The target was methylmalonyl-CoA epimerase, with the sequence: MHIHHIAIAVKDLDEALEFYHDALGATVSERHAVPAEGVEIAFLPLGEIKVELLQPLDPNNGIGRFIEKRGEGIHHFCVQVEDIAATVAQLQTAGARLATEIRDHPDGTRYAFVHPKSTHGVLLELYQPPIT

The starting design was a helical minibinder of 94 residues: SQFDFESADDLEPLLAVFLAHARIEAEQLQDIIDKKPLSPEKRKRALELLAEARSYIAQGEKIAHNGIKSVEHAISIMERLLGARREIKRILAQ

The predicted pose of the binder on its target:
């Protein structure tokens, strides 16, 4: 089990990169706008973990409202697991609430979301890569 | 409904990530439909369902952009998208 990625909502991507790239020394592997989602994103690989910085293109869209209400910070994070069915069963036995059932991408990727009420306020994604 | 949310503020982060997954899935399904040997009838039906899914993605993106004003409506869009996806996968499995 390991963290696959962490998505961080930021007000200004250039300002955030002054810390993450310039001061901390993280590499920027990719940076581009996603107009359909109303964000500009930057990907920063930190070993096997990827940090995703999300800047809203409109301060009134979903990411912008997240920042207004909660401040800058972790929007969600993703944990990669070996057996998502086993992990979900274990979480439900412990009383956790899912936000979604386990779902499949056509490539065989499997994922689910844990309800924020169970995670102390963080949207947690569970991820299983395709079995090869 | 599999989505048990009372608060729009709690649902908004999920809606955003759900739609990001849906965009990835739509591209993967388009590629499969284009490459898989399907009867003309199956291909036509799968493409119609994919167009419906993309329409629900666009509707969901407008909700995410403008703010969730109805939790029930946002959940309904998410569920319709899942329904279209499920039907495409059923056709492709035949």
């Amino acid at each position: 089990m390991h963290i696959h990625h962490i998505a961080i909502a930021v007000k200004d991507l250039d300002e955030a990169l002054e810390f993450y790239h310039d001061a901390l020394g993280a590499t920027v592997s990719e940076r581009h706008a996603v107009p359909a989602e109303g964000v500009e994103i930057a990907f920063l690989p930190l070993g096997e973990i990827k940090v995703e910085l999300l800047q809203p293109l409109d301060p009134n869209n979903g990411i912008g409202r997240f920042i207004e209400k909660r401040g800058e910070g972790i929007h969600h994070f993703c944990v990669q697991v070996e057996d998502i069915a086993a992990t979900v069963a274990q979480l439900q036995t412990a009383g956790a609430r899912l936000a979604t059932e386990i779902r499949d991408h056509p490539d065989g990727t499997r994922y689910a979301f844990v309800h924020p009420k169970s995670t102390h306020g963080v949207l947690l994604e569970l991820y299983q890569p395709p079995i090869t | 409904s599999q989505f048990d949310f009372e608060s729009a503020d709690d649902l908004e982060p999920l809606l955003a990530v759900f739609l990001a997954h849906a965009r990835i899935e739509a591209e993967q399904l388009q590629d499969i439909i284009d490459k898989k040997p399907l009867s003309p009838e199956k291909r036509k039906r799968a493409l119609e369902l994919l167009a419906e899914a993309r329409s629900y993605i666009a509707q969901g993106e407008k909700i995410a952009h403008n703010g969730i004003k109805s939790v029930e409506h946002a959940i309904s869009i998410m569920e319709r998208l899942l329904g279209a996806r499920r039907e495409i996968k059923r056709i492709l499995a035949q």

The site combined strand residues such as His75, Phe113 and Glu125 with helical stretches bearing acidic Glu37 and basic Arg65, Lys69 and Arg70, and with loops around Ala99 and Pro106. The binder laid its first helix across this surface, flanked by its N-terminal loop and parts of its other two helices. All structures and binding effects described here were inferred by computation rather than measured.

With D9N in place, the binder was predicted to underperform the starting design, which remained the running best. Its Asp9, in the first helix, had formed a salt bridge with target Lys69 and a backbone hydrogen bond with target Arg70. The variant could not be placed reliably, but asparagine lacks the charge that suited this basic patch.

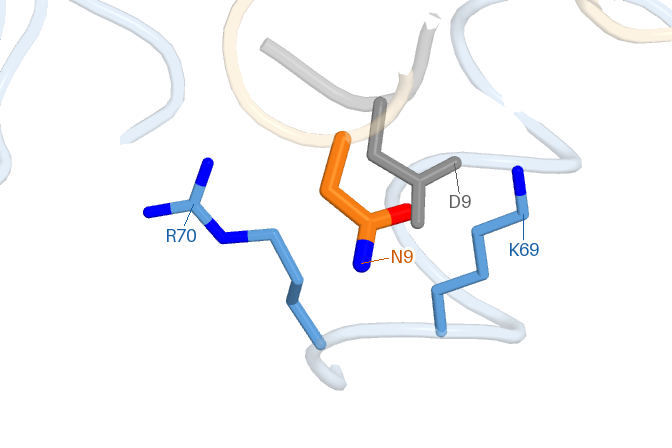
D9N beside target Lys69 and Arg70, with the old side chain gray, the new one orange and target residues blue. These views use one predicted model apiece and draw its polar contacts as dashes; the text goes by what most predictions agree on, which may be fewer bonds.

After N66E, the predicted affinity was about the same, and the edit was not kept. Old and new side chains alike only grazed target Arg65 from the second helix, so the added charge found no salt bridge. Binder His65 gained a contact with target Gly38, to no evident benefit.

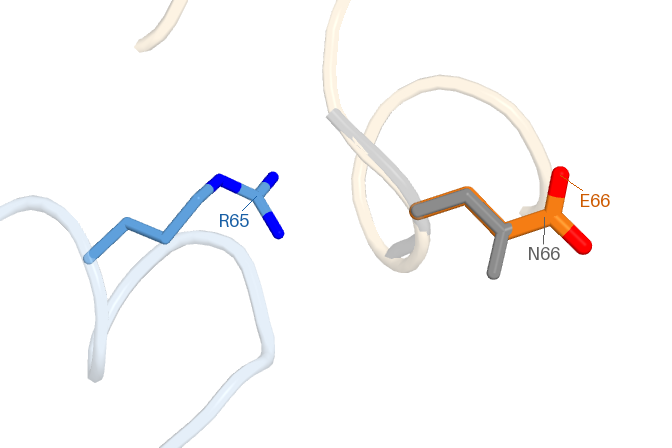
N66E beside target Arg65.

In the model, D9G appeared to leave the binder worse at binding the target. Its bound position was uncertain. Glycine can loosen a helix, but the loss it shared with asparagine was the negative charge facing target Lys69, the simpler explanation for both results.

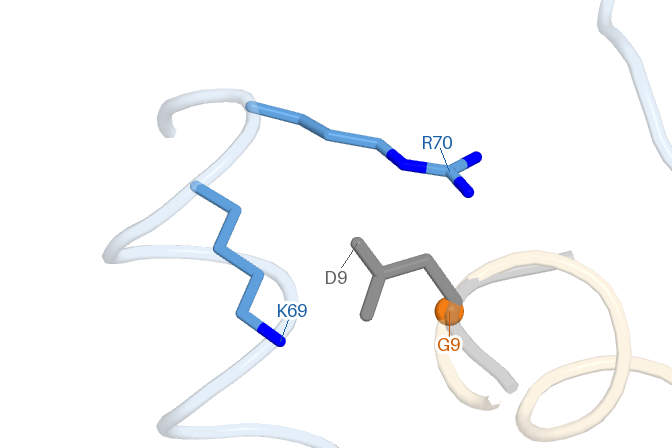
D9G, laid onto the earlier pose, near target Lys69 and Arg70.

With R23Y in place, the binder was expected to fall short of the running best. Arg23, in its first helix, had rested against target Ala36, and no dependable arrangement emerged for tyrosine. A flexible cation may have better suited the neighbouring target Glu37.

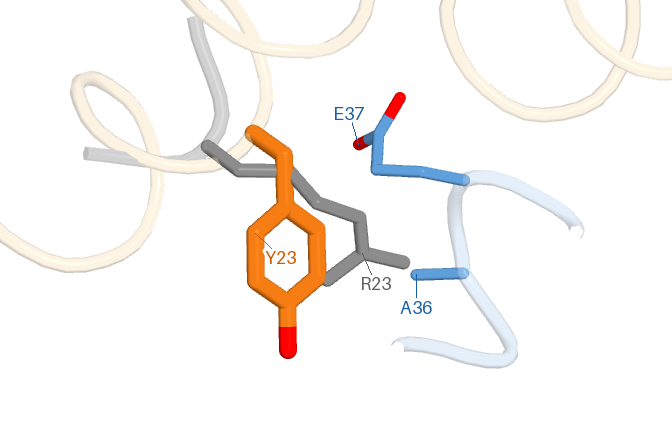
R23Y near target Ala36 and Glu37.

After V17G, the computed affinity was far lower. Binder Val17 had nestled from the first helix against target His76, Phe113 and Leu123. The variant's placement was unresolved, but glycine presumably emptied this largely nonpolar contact and made the helix more flexible.

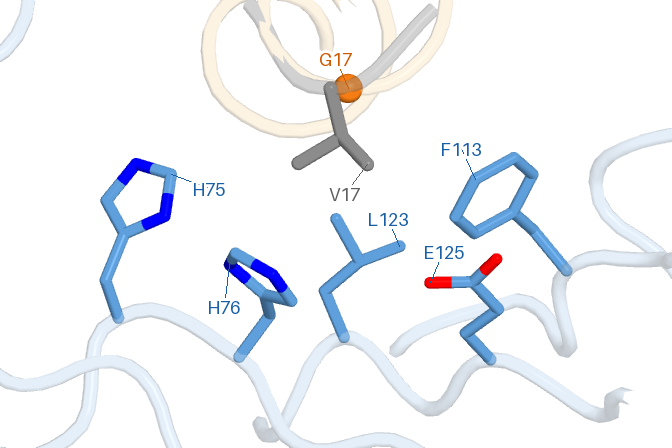
V17G, laid onto the earlier pose, among target His76, Phe113 and Leu123.

F5Y appeared in the model to make the binder far worse at binding. Phe5, in its N-terminal loop, had lain against target Ala99, His115 and Pro116. Tyrosine adds only a hydroxyl, which may have lacked room or a partner, although no trustworthy complex was available to confirm this.

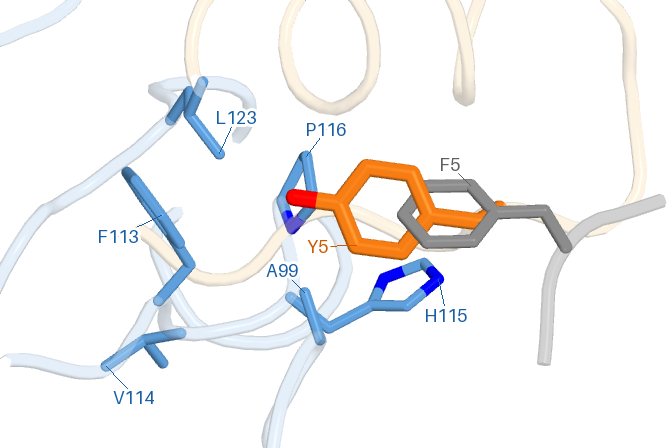
F5Y, laid onto the earlier pose, near target Ala99, His115 and Pro116.

Carrying A64V, the binder was predicted to trail the running best by a wide margin. Ala64, in its second helix, had made backbone hydrogen bonds with target Gly62 and Arg65. The variant had no well-defined position; branched valine may have obstructed so close an approach of the main chains.

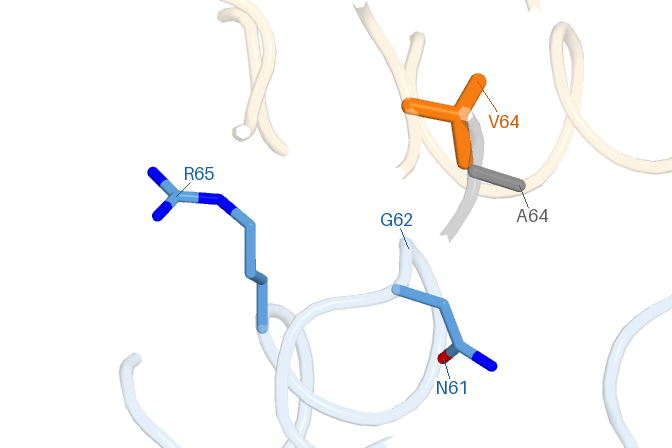
A64V beside target Asn61, Gly62 and Arg65.

After the paired edits L14Y and I24S, the modelled affinity was lower. On the binder's first helix, Leu14 had contacted target Thr100, Phe113 and Leu123, while Ile24 had met target His105. Crowding by tyrosine and loss of packing with serine were both plausible, but the complex was uncertain and neither edit was tested alone.

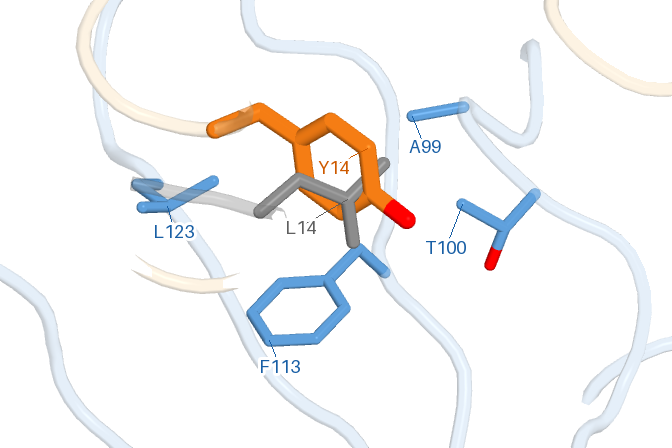
L14Y among target Ala99, Thr100, Phe113 and Leu123.

In the model, Q28Y seemed to weaken binding. Gln28, farther along the binder's first helix, had leaned on target Pro106 and Asp107 and hydrogen-bonded to the latter. Tyrosine's contacts could not be established, but its rigid ring probably could not reproduce the geometry of the amide.

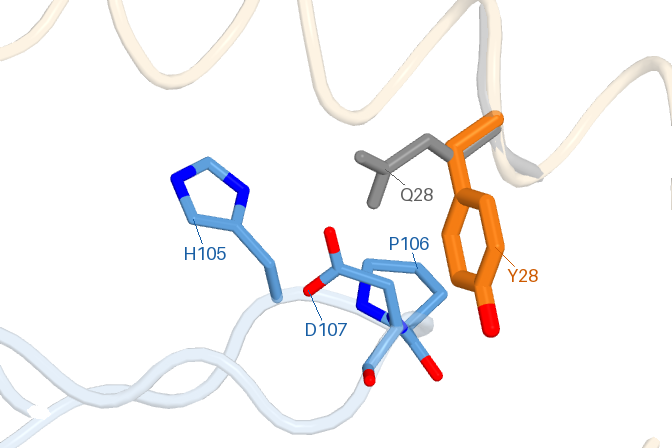
Q28Y, laid onto the earlier pose, near target His105, Pro106 and Asp107.

With P13S in place, the binder was predicted to underperform the running best severely. Pro13, early in its first helix, had fitted against target Phe66 and His75. Serine gave no reliable complex, which suggested that the compact, nonpolar proline ring had been a useful packing surface.

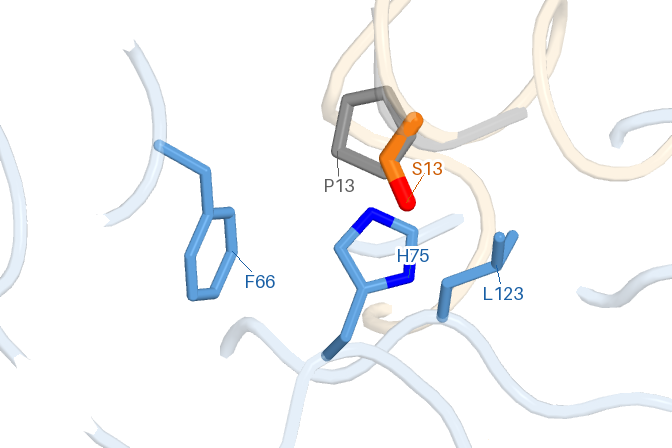
P13S, laid onto the earlier pose, near target Phe66, His75 and Leu123.

After I24W and E25R together, the expected affinity was far lower. Both original first-helix residues had touched target His105, and binder Glu25 had also hydrogen-bonded to target His105 and Tyr111. Added bulk or reversed charge could have disturbed this fit; the variant's doubtful placement left the cause open.

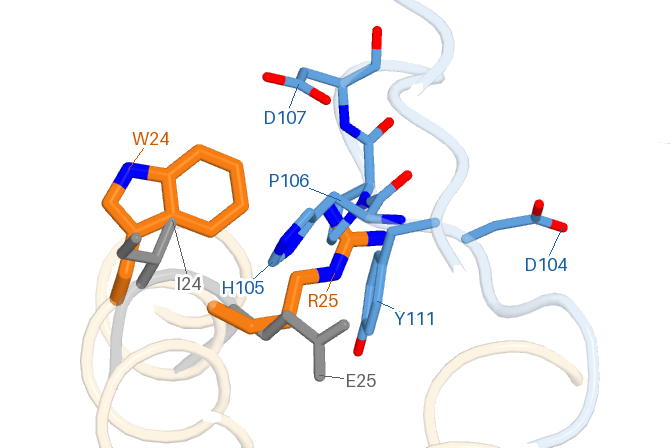
I24W and E25R, laid onto the earlier pose, near target His105, Pro106 and Tyr111.

In the model, A20R appeared to leave the binder better at binding the target. Ala20, in its first helix, had scarcely reached target Glu37, whereas arginine lay against that residue and formed salt bridges with both it and target Glu52. Binder Arg23 also gained a bridge to Glu37, while binder Glu25 lost its hydrogen bond to target His105. Pairing with the acidic patch apparently outweighed that loss, and this variant became the running best.

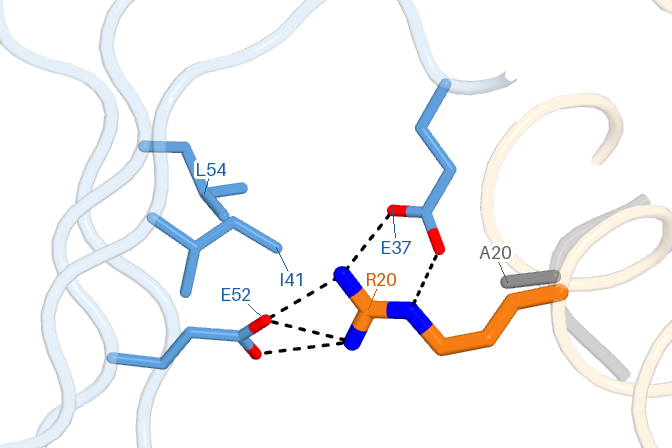
A20R among target Glu37, Ile41, Glu52 and Leu54.

With E61P and L82Y added, the binder was computed to fall far behind the running best. Its Glu61, in the second helix, had contacted target Ala36, and its Leu82, in the third, target Arg103. No clear binding mode remained. Proline may have distorted its helix, though the larger tyrosine could also have contributed.

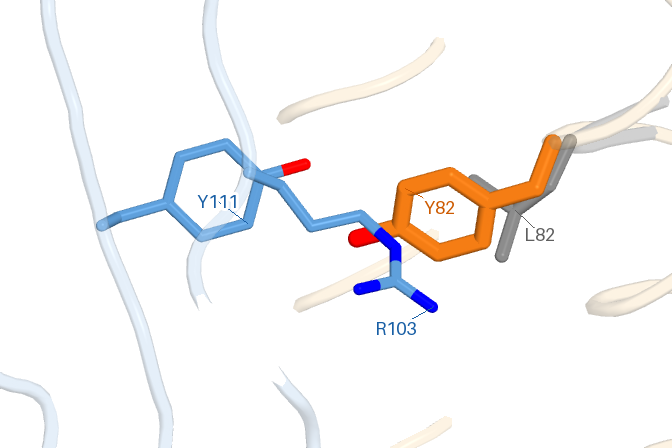
L82Y, laid onto the earlier pose, near target Arg103 and Tyr111.

After E12Q and G67W, the predicted affinity was much lower. Binder Glu12, in the first helix, had formed a salt bridge with target Arg65, which the binder's loop residue Gly67 had only brushed. The step removed a charge and put a bulky ring in a loop, and either could explain a variant that was hard to place.

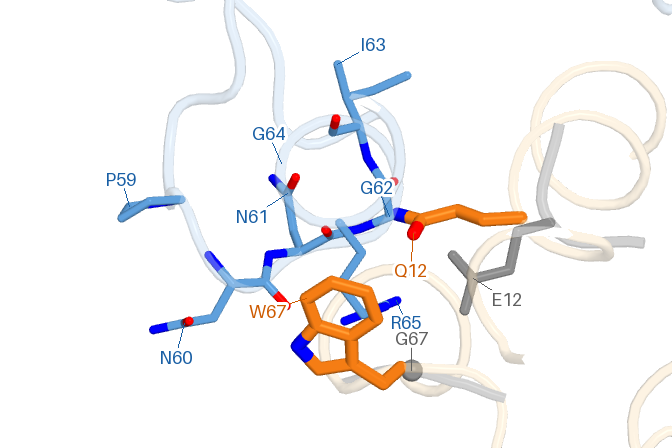
E12Q and G67W, laid onto the earlier pose, near target Asn61, Gly62 and Arg65.

A16F appeared in the model to make the binder far better at binding. Ala16, in its first helix, had made only glancing contact with target His75. Phenylalanine reached target Glu37, Val39, Leu54, Ile63 and His75, apparently filling a largely hydrophobic recess that a methyl group had left vacant. Binder Asp9 lost its packing against target Lys69, but the variant, now carrying A16F and A20R, became the running best.

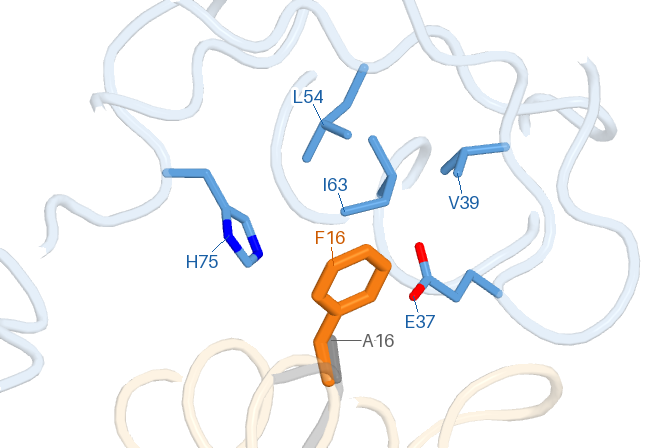
A16F among target Glu37, Val39, Leu54, Ile63 and His75.

With R20Y and L82W in place, the binder was predicted to underperform the running best greatly. Its Tyr20 merely skimmed target Glu37, and the salt bridges to Glu37 and Glu52 were gone, while its Trp82 still met target Arg103. Binder Glu61 also came near the like charge of Glu37. Contacts gained by binder Phe5 and Arg85 did not compensate. Lost charge pairing was a likely cause, though not isolated.

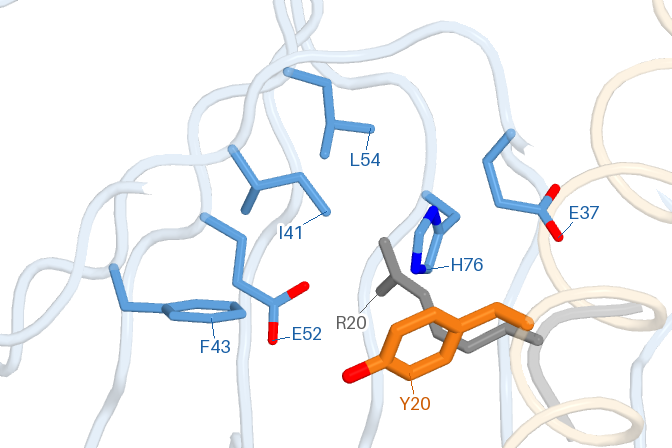
R20Y near target Glu37, Ile41, Glu52 and Leu54.

After R20L and I32E, the computed affinity was far lower. Binder Leu20 lay against target Glu37 but could form no salt bridge, and Glu32, late in the first helix, kept little of isoleucine's contact with target Pro106. Binder Glu25 gained hydrogen bonds, but Gln28 lost its bond to the backbone of target Asp107, and binder Glu61 again approached Glu37. This step also pointed to a need for positive charge at position 20, although a second edit again clouded the inference.

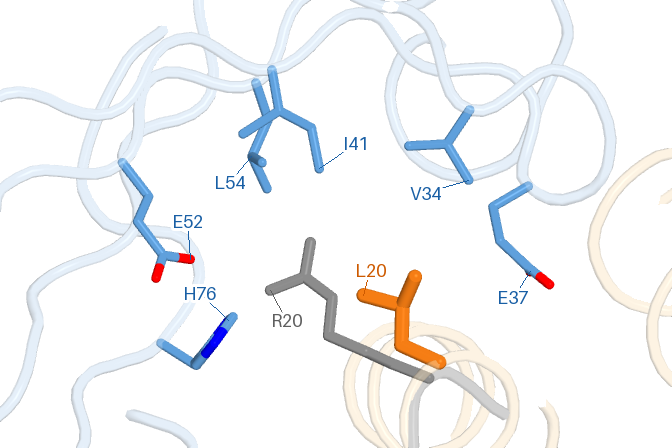
R20L near target Glu37, Ile41, Glu52 and Leu54.

In the model, F5I and R85F together appeared to improve binding, and both were carried forward. Binder Ile5 kept the loop's contact with target His115 but not with Ala99. In the third helix, Arg85 had hydrogen-bonded to target Tyr111 while sitting near the like charge of target Arg103; Phe85 made no lasting contact. Binder Asp4 also lost a backbone hydrogen bond to His115, and binder Leu14 its contact with target Thr100. Relief of repulsion may have helped, but these mostly lost contacts did not readily explain the gain, and neither edit could be credited alone.

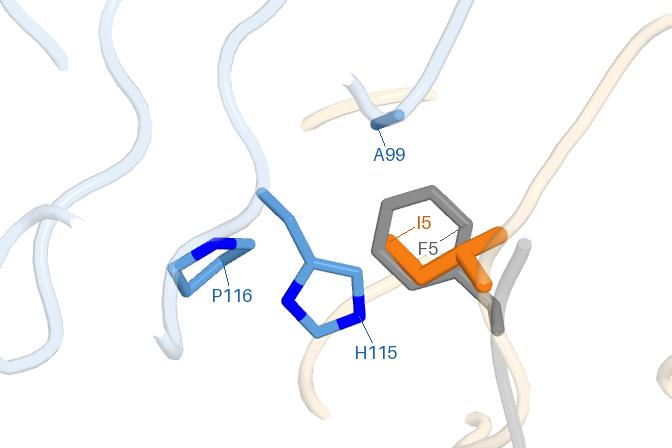
F5I near target Ala99, His115 and Pro116.

The best design overall combined F5I, A16F, A20R and R85F, and was predicted to bind far better than the start: SQFDIESADDLEPLLFVFLRHARIEAEQLQDIIDKKPLSPEKRKRALELLAEARSYIAQGEKIAHNGIKSVEHAISIMERLLGAFREIKRILAQ

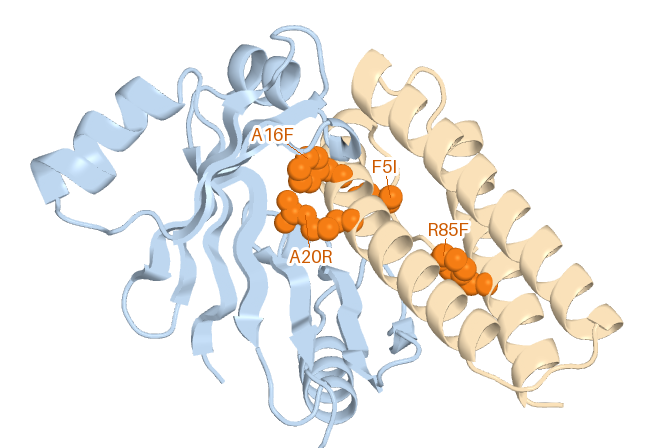
The whole final complex, with the target pale blue, the binder pale orange and side chains that differ from the start as orange spheres.

The predictions favored a first helix that matched a hydrophobic centre and its charged borders. At the centre, they favored phenylalanine at binder position 16, against target Val39, Leu54 and Ile63, with compact, nonpolar Pro13 and Val17 beside it. At the borders, they favored arginine at position 20 for target Glu37 and Glu52, arginine at 23 nearby, aspartate at 9 for target Lys69, and glutamine at 28 for target Asp107. In the second helix they preferred small Ala64, where the backbones met. Support for keeping binder Glu12, Leu14, Ile24 and Glu25, and for adopting Ile5 and Phe85, came only from paired edits.

The predictions disfavored removing complementary charges, trading central packing residues for glycine or serine, crowding position 64, and placing tyrosine at 5, 23 or 28. Added size helped most clearly where a small side chain had stopped short of a surface and its replacement suited that surface's chemistry.